Client: The target is a protein-tyrosine-phosphatase from the Terrabacteria group. What is its binding site like?

Consultant: It spans loops and helices, mixing exposed aromatic and methionine side chains with charged and polar groups.

Client: Here is the target sequence: MSAPTPITVLFVCMGNICRSPMAEAVFRHLVQEAGLADRIVIDSAGTGGWHAGEPPHRGTLAVLQRHGISADGQVARQITKADFANFTYIVAMDADNLRDLRMHDPRGCRTRLLLDYAPTTRTREVPDPYYSGGFDEVYALVTAGCQGLLAEIRREHGF

And here is the starting design, a 71-residue minibinder: SQEQIEDIEWEIGMIEMLTSFLIRFTKKYLKAVRAGDEKLAKVFKQLVKWVIKQLKKHTKELIKLIKEYLQ

Structure prediction before any mutation:
């Protein structure tokens, strides 16, 4: 018998430099602390490709560093056809991201909002900090969503 | 073939998404121009140009795929 198929999680925002790389880094950190790093594959991508090749935004890196979380090796990229075949959990940051993703997944079977996994938050969307800032608020929302996502994955897959 | 259908469907989804970007970024560009925000207008101008280029590419690919499929 081969090793169990890993659980695959893709975080998606528009540019893949602020919110989705933050979510990737935070979720990777939580998965590592839970001892599940060899069971869960994590990545991020953008609906748009104009930042492809860039590192995460300085504001994202700064907030992650203050919390002791690594974003090493993260580079922006656009989502591909292969991502919809390869990722079971495709997680959007806001309603615009979700709408864009559902143009490739019109039945909505594979895509959900991050904050759907944190139903007690007052907002359903992670705001875009690119123009107005607010990276600390984004970090708090992202962390809440990632905690709920990990709890759902553990419940669904028996971890 | 099923692969041809999937490729056509992917290109349709890309065109729908790129059209949505074109509309949203053009609106933001015009809003920035009216506000006199030259830095922001330049950002959305570059994004609009990028989207137009991608839309031309994917439209050409979709047309090619449809022609092949209808043969």
């Amino acid at each position: 018998m081969s090793a169990p198929t890993p659980i695959t999680v893709l975080f998606v925002c528009m540019g893949n430099i602020c919110r989705s790389p933050m979510a990737e880094a935070v979720f990777r950190h939580l998965v590592q602390e839970a001892g599940l790093a060899d069971r869960i594959v994590i990545d991020s991508a953008g609906t748009g490709g104009w930042h492809a090749g860039e590192p995460p935004h300085r504001g994202t890196l700064a907030v992650l560093q203050r919390h002791g979380i690594s974003a090493d090796g993260q580079v922006a990229r656009q989502i591909t056809k292969a991502d919809f075949a390869n990722f079971t959990y495709i997680v959007a940051m806001d309603a615009d991201n979700l709408r864009d993703l559902r143009m490739h997944d019109p039945r909505g079977c594979r895509t959900r909002l991050l904050l759907d996994y944190a139903p007690t938050t007052r907002t359903r969307e992670v705001p875009d900090p690119y123009y107005s800032g607010g990276f600390d608020e984004v970090y708090a929302l992202v962390t809440a969503g990632c905690q709920g996502l990990l709890a759902e994955i553990r419940r669904e897959h028996g971890f | 073939s099923q692969e041809q259908i999937e490729d056509i469907e992917w290109e349709i989804g890309m065109i729908e998404m790129l059209t949505s970007f074109l509309i949203r970024f053009t609106k933001k560009y015009l809003k920035a121009v009216r506000a006199g925000d030259e830095k922001l207008a330049k950002v959305f101008k570059q994004l609009v140009k990028w989207v137009i280029k991608q839309l031309k590419k994917h439209t050409k690919e979709l047309i090619k795929l449809i022609k092949e499929y209808l043969q």

Consultant: The structures I describe are computer models, and every effect on binding is predicted from them rather than measured. Substitutions are always in the binder, and each mutant is compared with the incumbent, the best design so far.

Client: What does E16L/F21M do in the first helix?

Consultant: It is expected to help, and becomes the incumbent. L16 rests against target M103 as the glutamate did, plausibly a better match for that nonpolar neighbour. F21 touched target M14, T47, G48 and W50, whereas M21 keeps only T47. Binder M17 also gains target M103. Neither substitution can be credited alone.

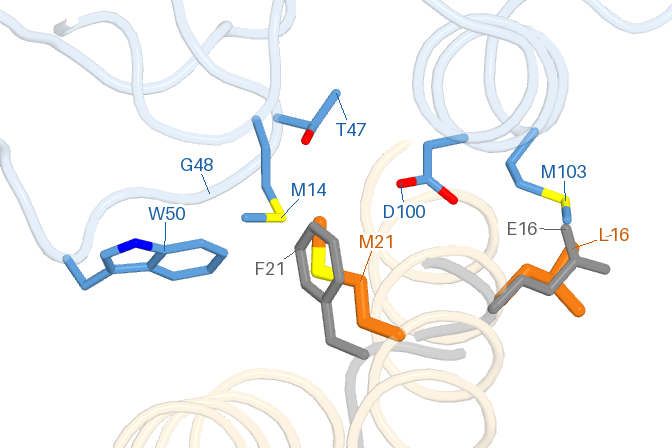
E16L/F21M near target M14, T47, W50 and M103, with old side chains gray, new ones orange and target residues blue. The close-ups each come from a single predicted structure, whose polar contacts are dashed; only those that persist from model to model count as bonds in the text.

Client: And L40E/W50F, in the second helix?

Consultant: That pair should hurt, so it is dropped. E40 loses the leucine's contact with target Y131. The smaller ring at binder position 50 still meets target W50 but no longer reaches G48 or G49. Either loss could matter.

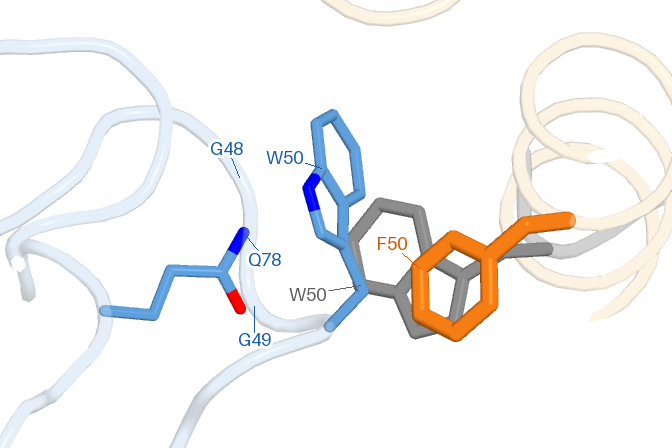
W50F beside target G48, G49, W50 and Q78.

Client: What about Q54D?

Consultant: This one is expected to help and is carried forward. The glutamine had no lasting partner, but the aspartate lies against target W50 and hydrogen-bonds to target Q78 and the G49 backbone. Its short carboxylate side chain probably anchors the helix to these loops, although other contacts shift too.

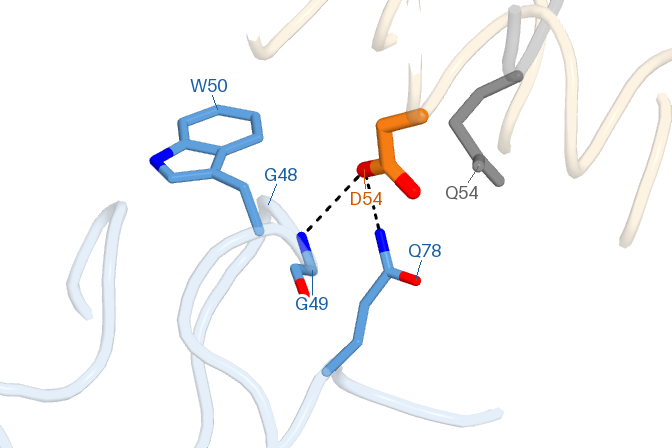
Q54D with target G49, W50 and Q78.

Client: How does D54N compare?

Consultant: It is predicted to hurt, so D54 stays. Asparagine is almost the same size, yet loses both hydrogen bonds and the contact with target W50. That suggests the site favors the charge, or two accepting oxygens, over an amide.

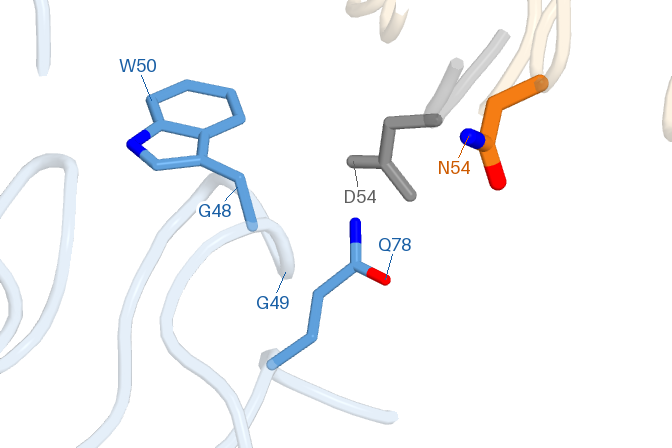
D54N with target G49, W50 and Q78.

Client: What happens with W10F/G13T?

Consultant: The predictions say it helps, making it the new incumbent. F10 keeps the tryptophan's contacts with target T80, K81, F84 and H104, giving up I79, which binder M14 and M17 now reach. Where glycine only grazed target H104, T13 sits against both M103 and H104. Filling that gap may contribute, as may the smaller ring.

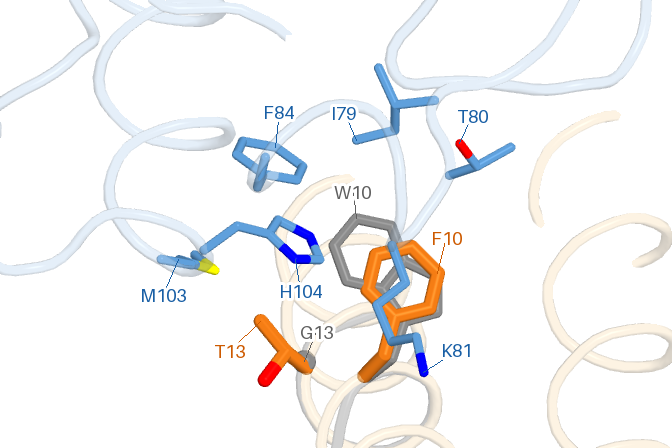
W10F/G13T among target I79, T80, K81, F84, M103 and H104.

Client: And F25R?

Consultant: Little change is expected, and F25 is retained. The arginine trades a nonpolar contact with target M14 for a salt bridge to target D96, apparently an even exchange.

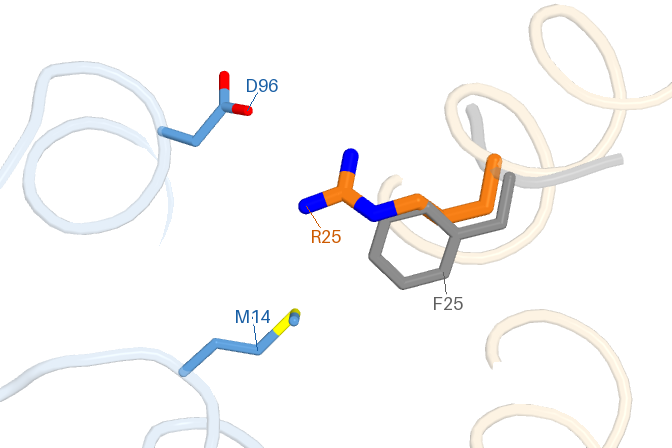
F25R with target M14 and D96.

Client: How does M17I/M21R fare?

Consultant: It is expected to hurt, and both methionines stay. Branched I17 loses target T47 and I79 while gaining H104. R21 hydrogen-bonds to target T47 and forms a salt bridge with D100, but binder R24 loses its own bridge to that aspartate. The mutant may thus sacrifice packing merely to swap one charge pair for another.

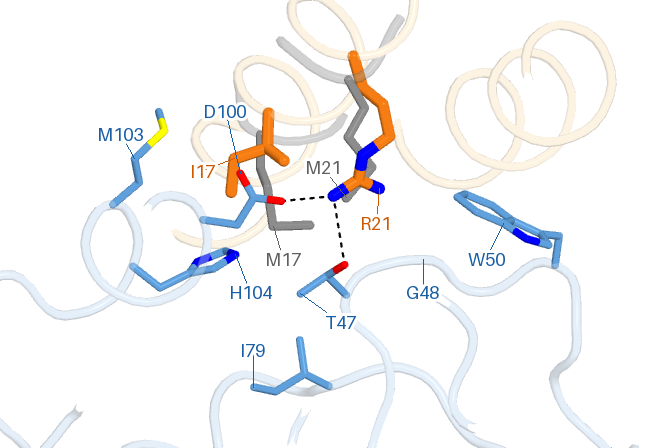
M17I/M21R near target T47, W50, I79, D100 and H104.

Client: What of F10S/M17K?

Consultant: It should hurt badly, so the incumbent stands. Serine gives up all the ring's contacts, and binder D7 loses its salt bridge to target K81. K17 hydrogen-bonds to target H104 and the T47 backbone but leaves I79. Lost aromatic packing and a partly buried charge could both be costly.

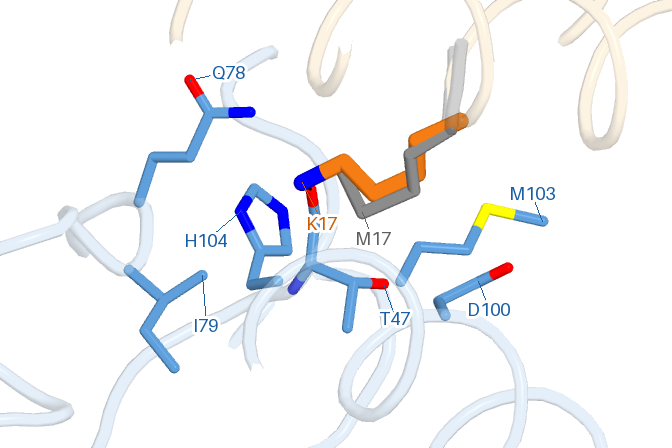
M17K among target T47, I79, D100, M103 and H104.

Client: What does L18T/M21Y do?

Consultant: It hurts in the predictions and is set aside. T18 loses the leucine's faint contacts with target W50 and Q78. Y21 touches more than methionine did and hydrogen-bonds to target T47 and D100, yet binder R24 again loses its bridge, and binder M17 loses target I79. Added contacts may not repay what they displace.

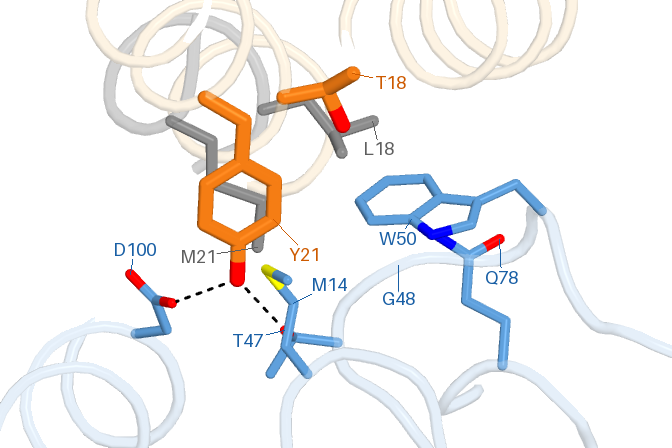
L18T/M21Y near target M14, T47, W50, Q78 and D100.

Client: And W50F by itself?

Consultant: It is expected to make no real difference, so the tryptophan stays. Phenylalanine keeps target W50 and loses H51, while binder Q46 gains a hydrogen bond to target Y131. This hints that L40E was the liability earlier, though the incumbent has changed since.

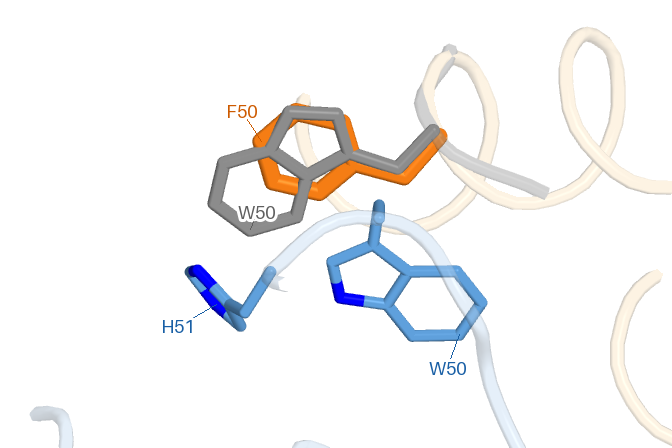
W50F beside target W50 and H51.

Client: How about F10T/W50N?

Consultant: Expect it to hurt a great deal; it is not kept. T10 holds only target K81 out of the ring's former partners, and binder D7 loses its salt bridge. N50 keeps target W50 but not H51. I suspect the missing ring at position 10, though the asparagine may share the blame.

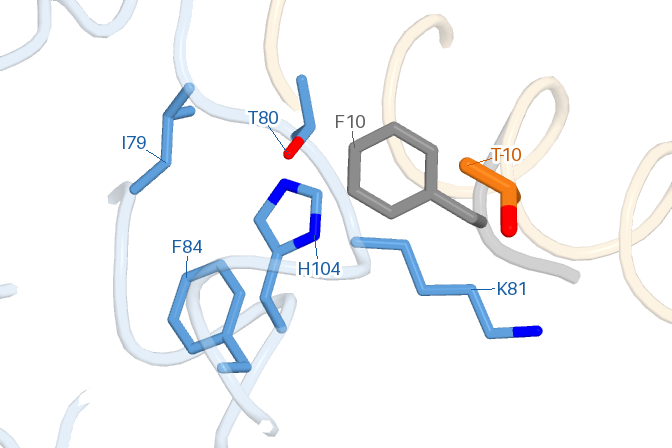
F10T facing target T80, K81, F84 and H104.

Client: What comes of S20N/V43K?

Consultant: The predicted effect is neutral, leaving the incumbent in place. Position 20 still only brushes target M103, and lysine lies against target Y131 as valine did. These positions seem tolerant.

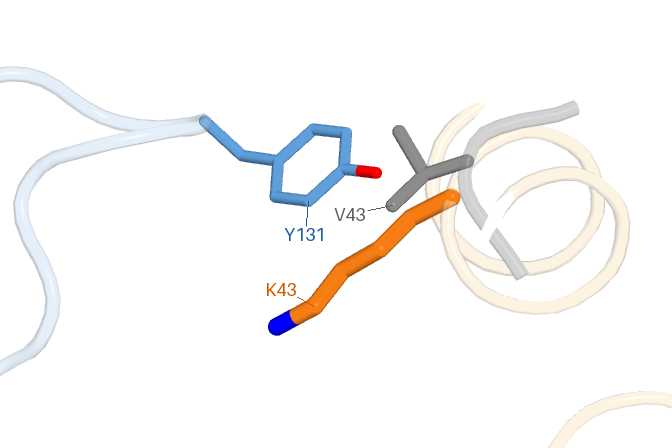
V43K next to target Y131.

Client: And E3Q/F25G?

Consultant: It should neither help nor hurt, and is not adopted. Either residue at position 3 scarcely reaches target K81. Glycine removes the ring's contact with target M14, but binder M21 picks up that partner, perhaps compensating.

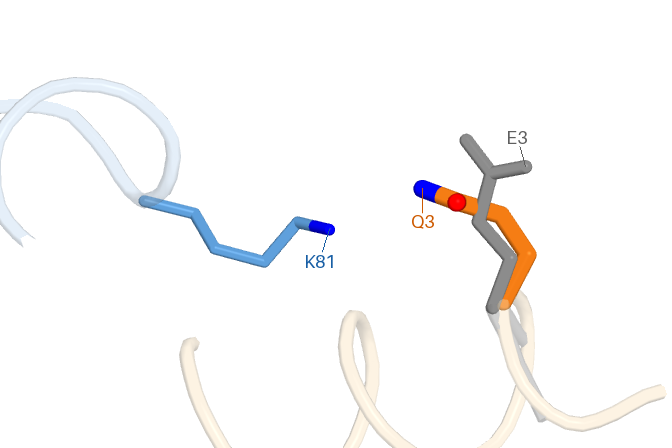
E3Q next to target K81.

Client: What does L18Q do?

Consultant: This substitution is expected to hurt, so leucine remains. L18 only skimmed target W50 and Q78, and glutamine keeps just the latter. However, binder M14 and M17 both lose target I79, so leucine may support the nonpolar packing around it. That is uncertain, since the previous mutant lost those same I79 contacts without penalty.

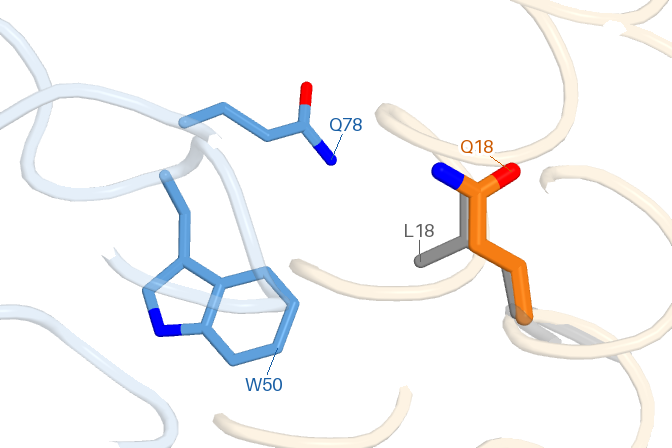
L18Q near target W50 and Q78.

Client: How does F10S/L16I turn out?

Consultant: It is predicted to hurt and is discarded. S10 touches only target K81, binder D7 loses its bridge, and binder T13 slips off target M103. Position 16 stays marginal to that methionine either way, so the lost ring is the likelier cause.

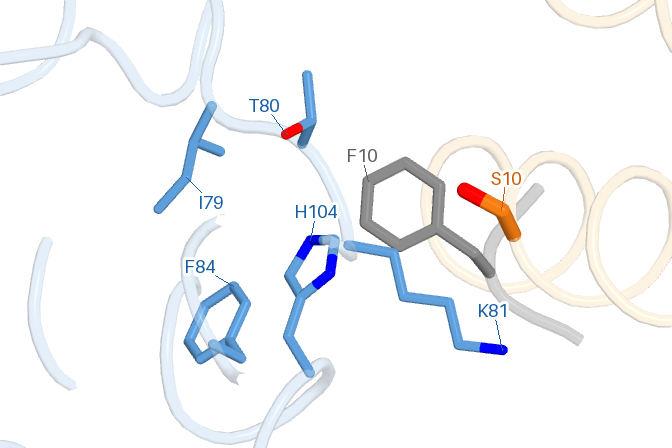
F10S facing target T80, K81, F84 and H104.

Client: And M14L/R24H?

Consultant: Together they should hurt, and neither is kept. L14 retains target H104 but not Q78 or I79, perhaps lacking methionine's reach. H24 escapes the arginine's like-charge neighbour, target R99, but also forfeits the salt bridge to target D100. The two effects cannot be separated.

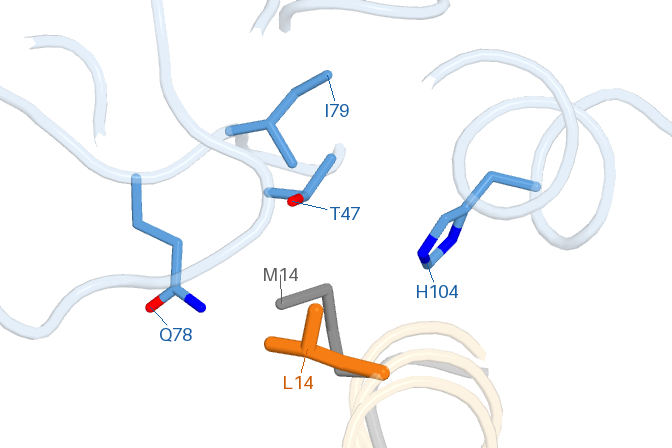
M14L among target T47, Q78, I79 and H104.

Client: Which design is best overall?

Consultant: The one carrying W10F/G13T/E16L/F21M/Q54D. It is predicted to be far better than the start, with a confidently modelled interface. Its sequence is: SQEQIEDIEFEITMILMLTSMLIRFTKKYLKAVRAGDEKLAKVFKQLVKWVIKDLKKHTKELIKLIKEYLQ

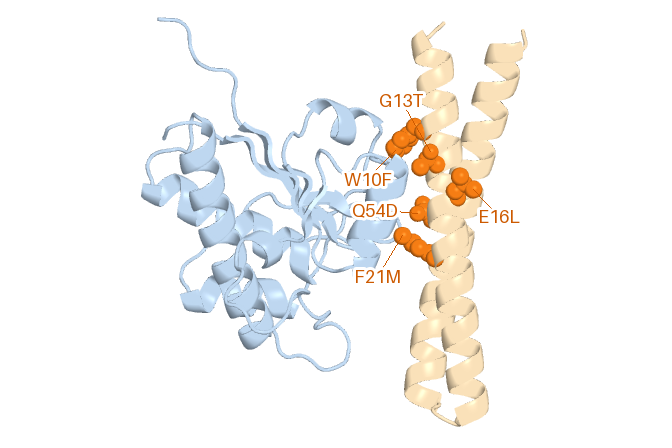
The final complex, with the target pale blue, the binder pale orange and side chains that differ from the start as orange spheres.

Client: So what does this target want from a binder?

Consultant: The predictions favor an aromatic ring at binder position 10, against target T80, K81, F84 and H104, and aspartate at 54, bonding to target Q78 and the G49 backbone. Between them they favor flexible methionines at 14, 17 and 21 across target T47, W50 and I79, with leucine at 18 and threonine at 13, although the evidence for the methionines and threonine comes from paired substitutions. Binder D7 and R24 flank this patch with salt bridges to target K81 and D100.

Binder positions 3, 20, 25 and 43 appear permissive, and 50 accepts either tryptophan or phenylalanine. The predictions argue against small polar residues at 10, amides at 18 or 54 and, more tentatively, charges at 17 or 21, even when these make new hydrogen bonds.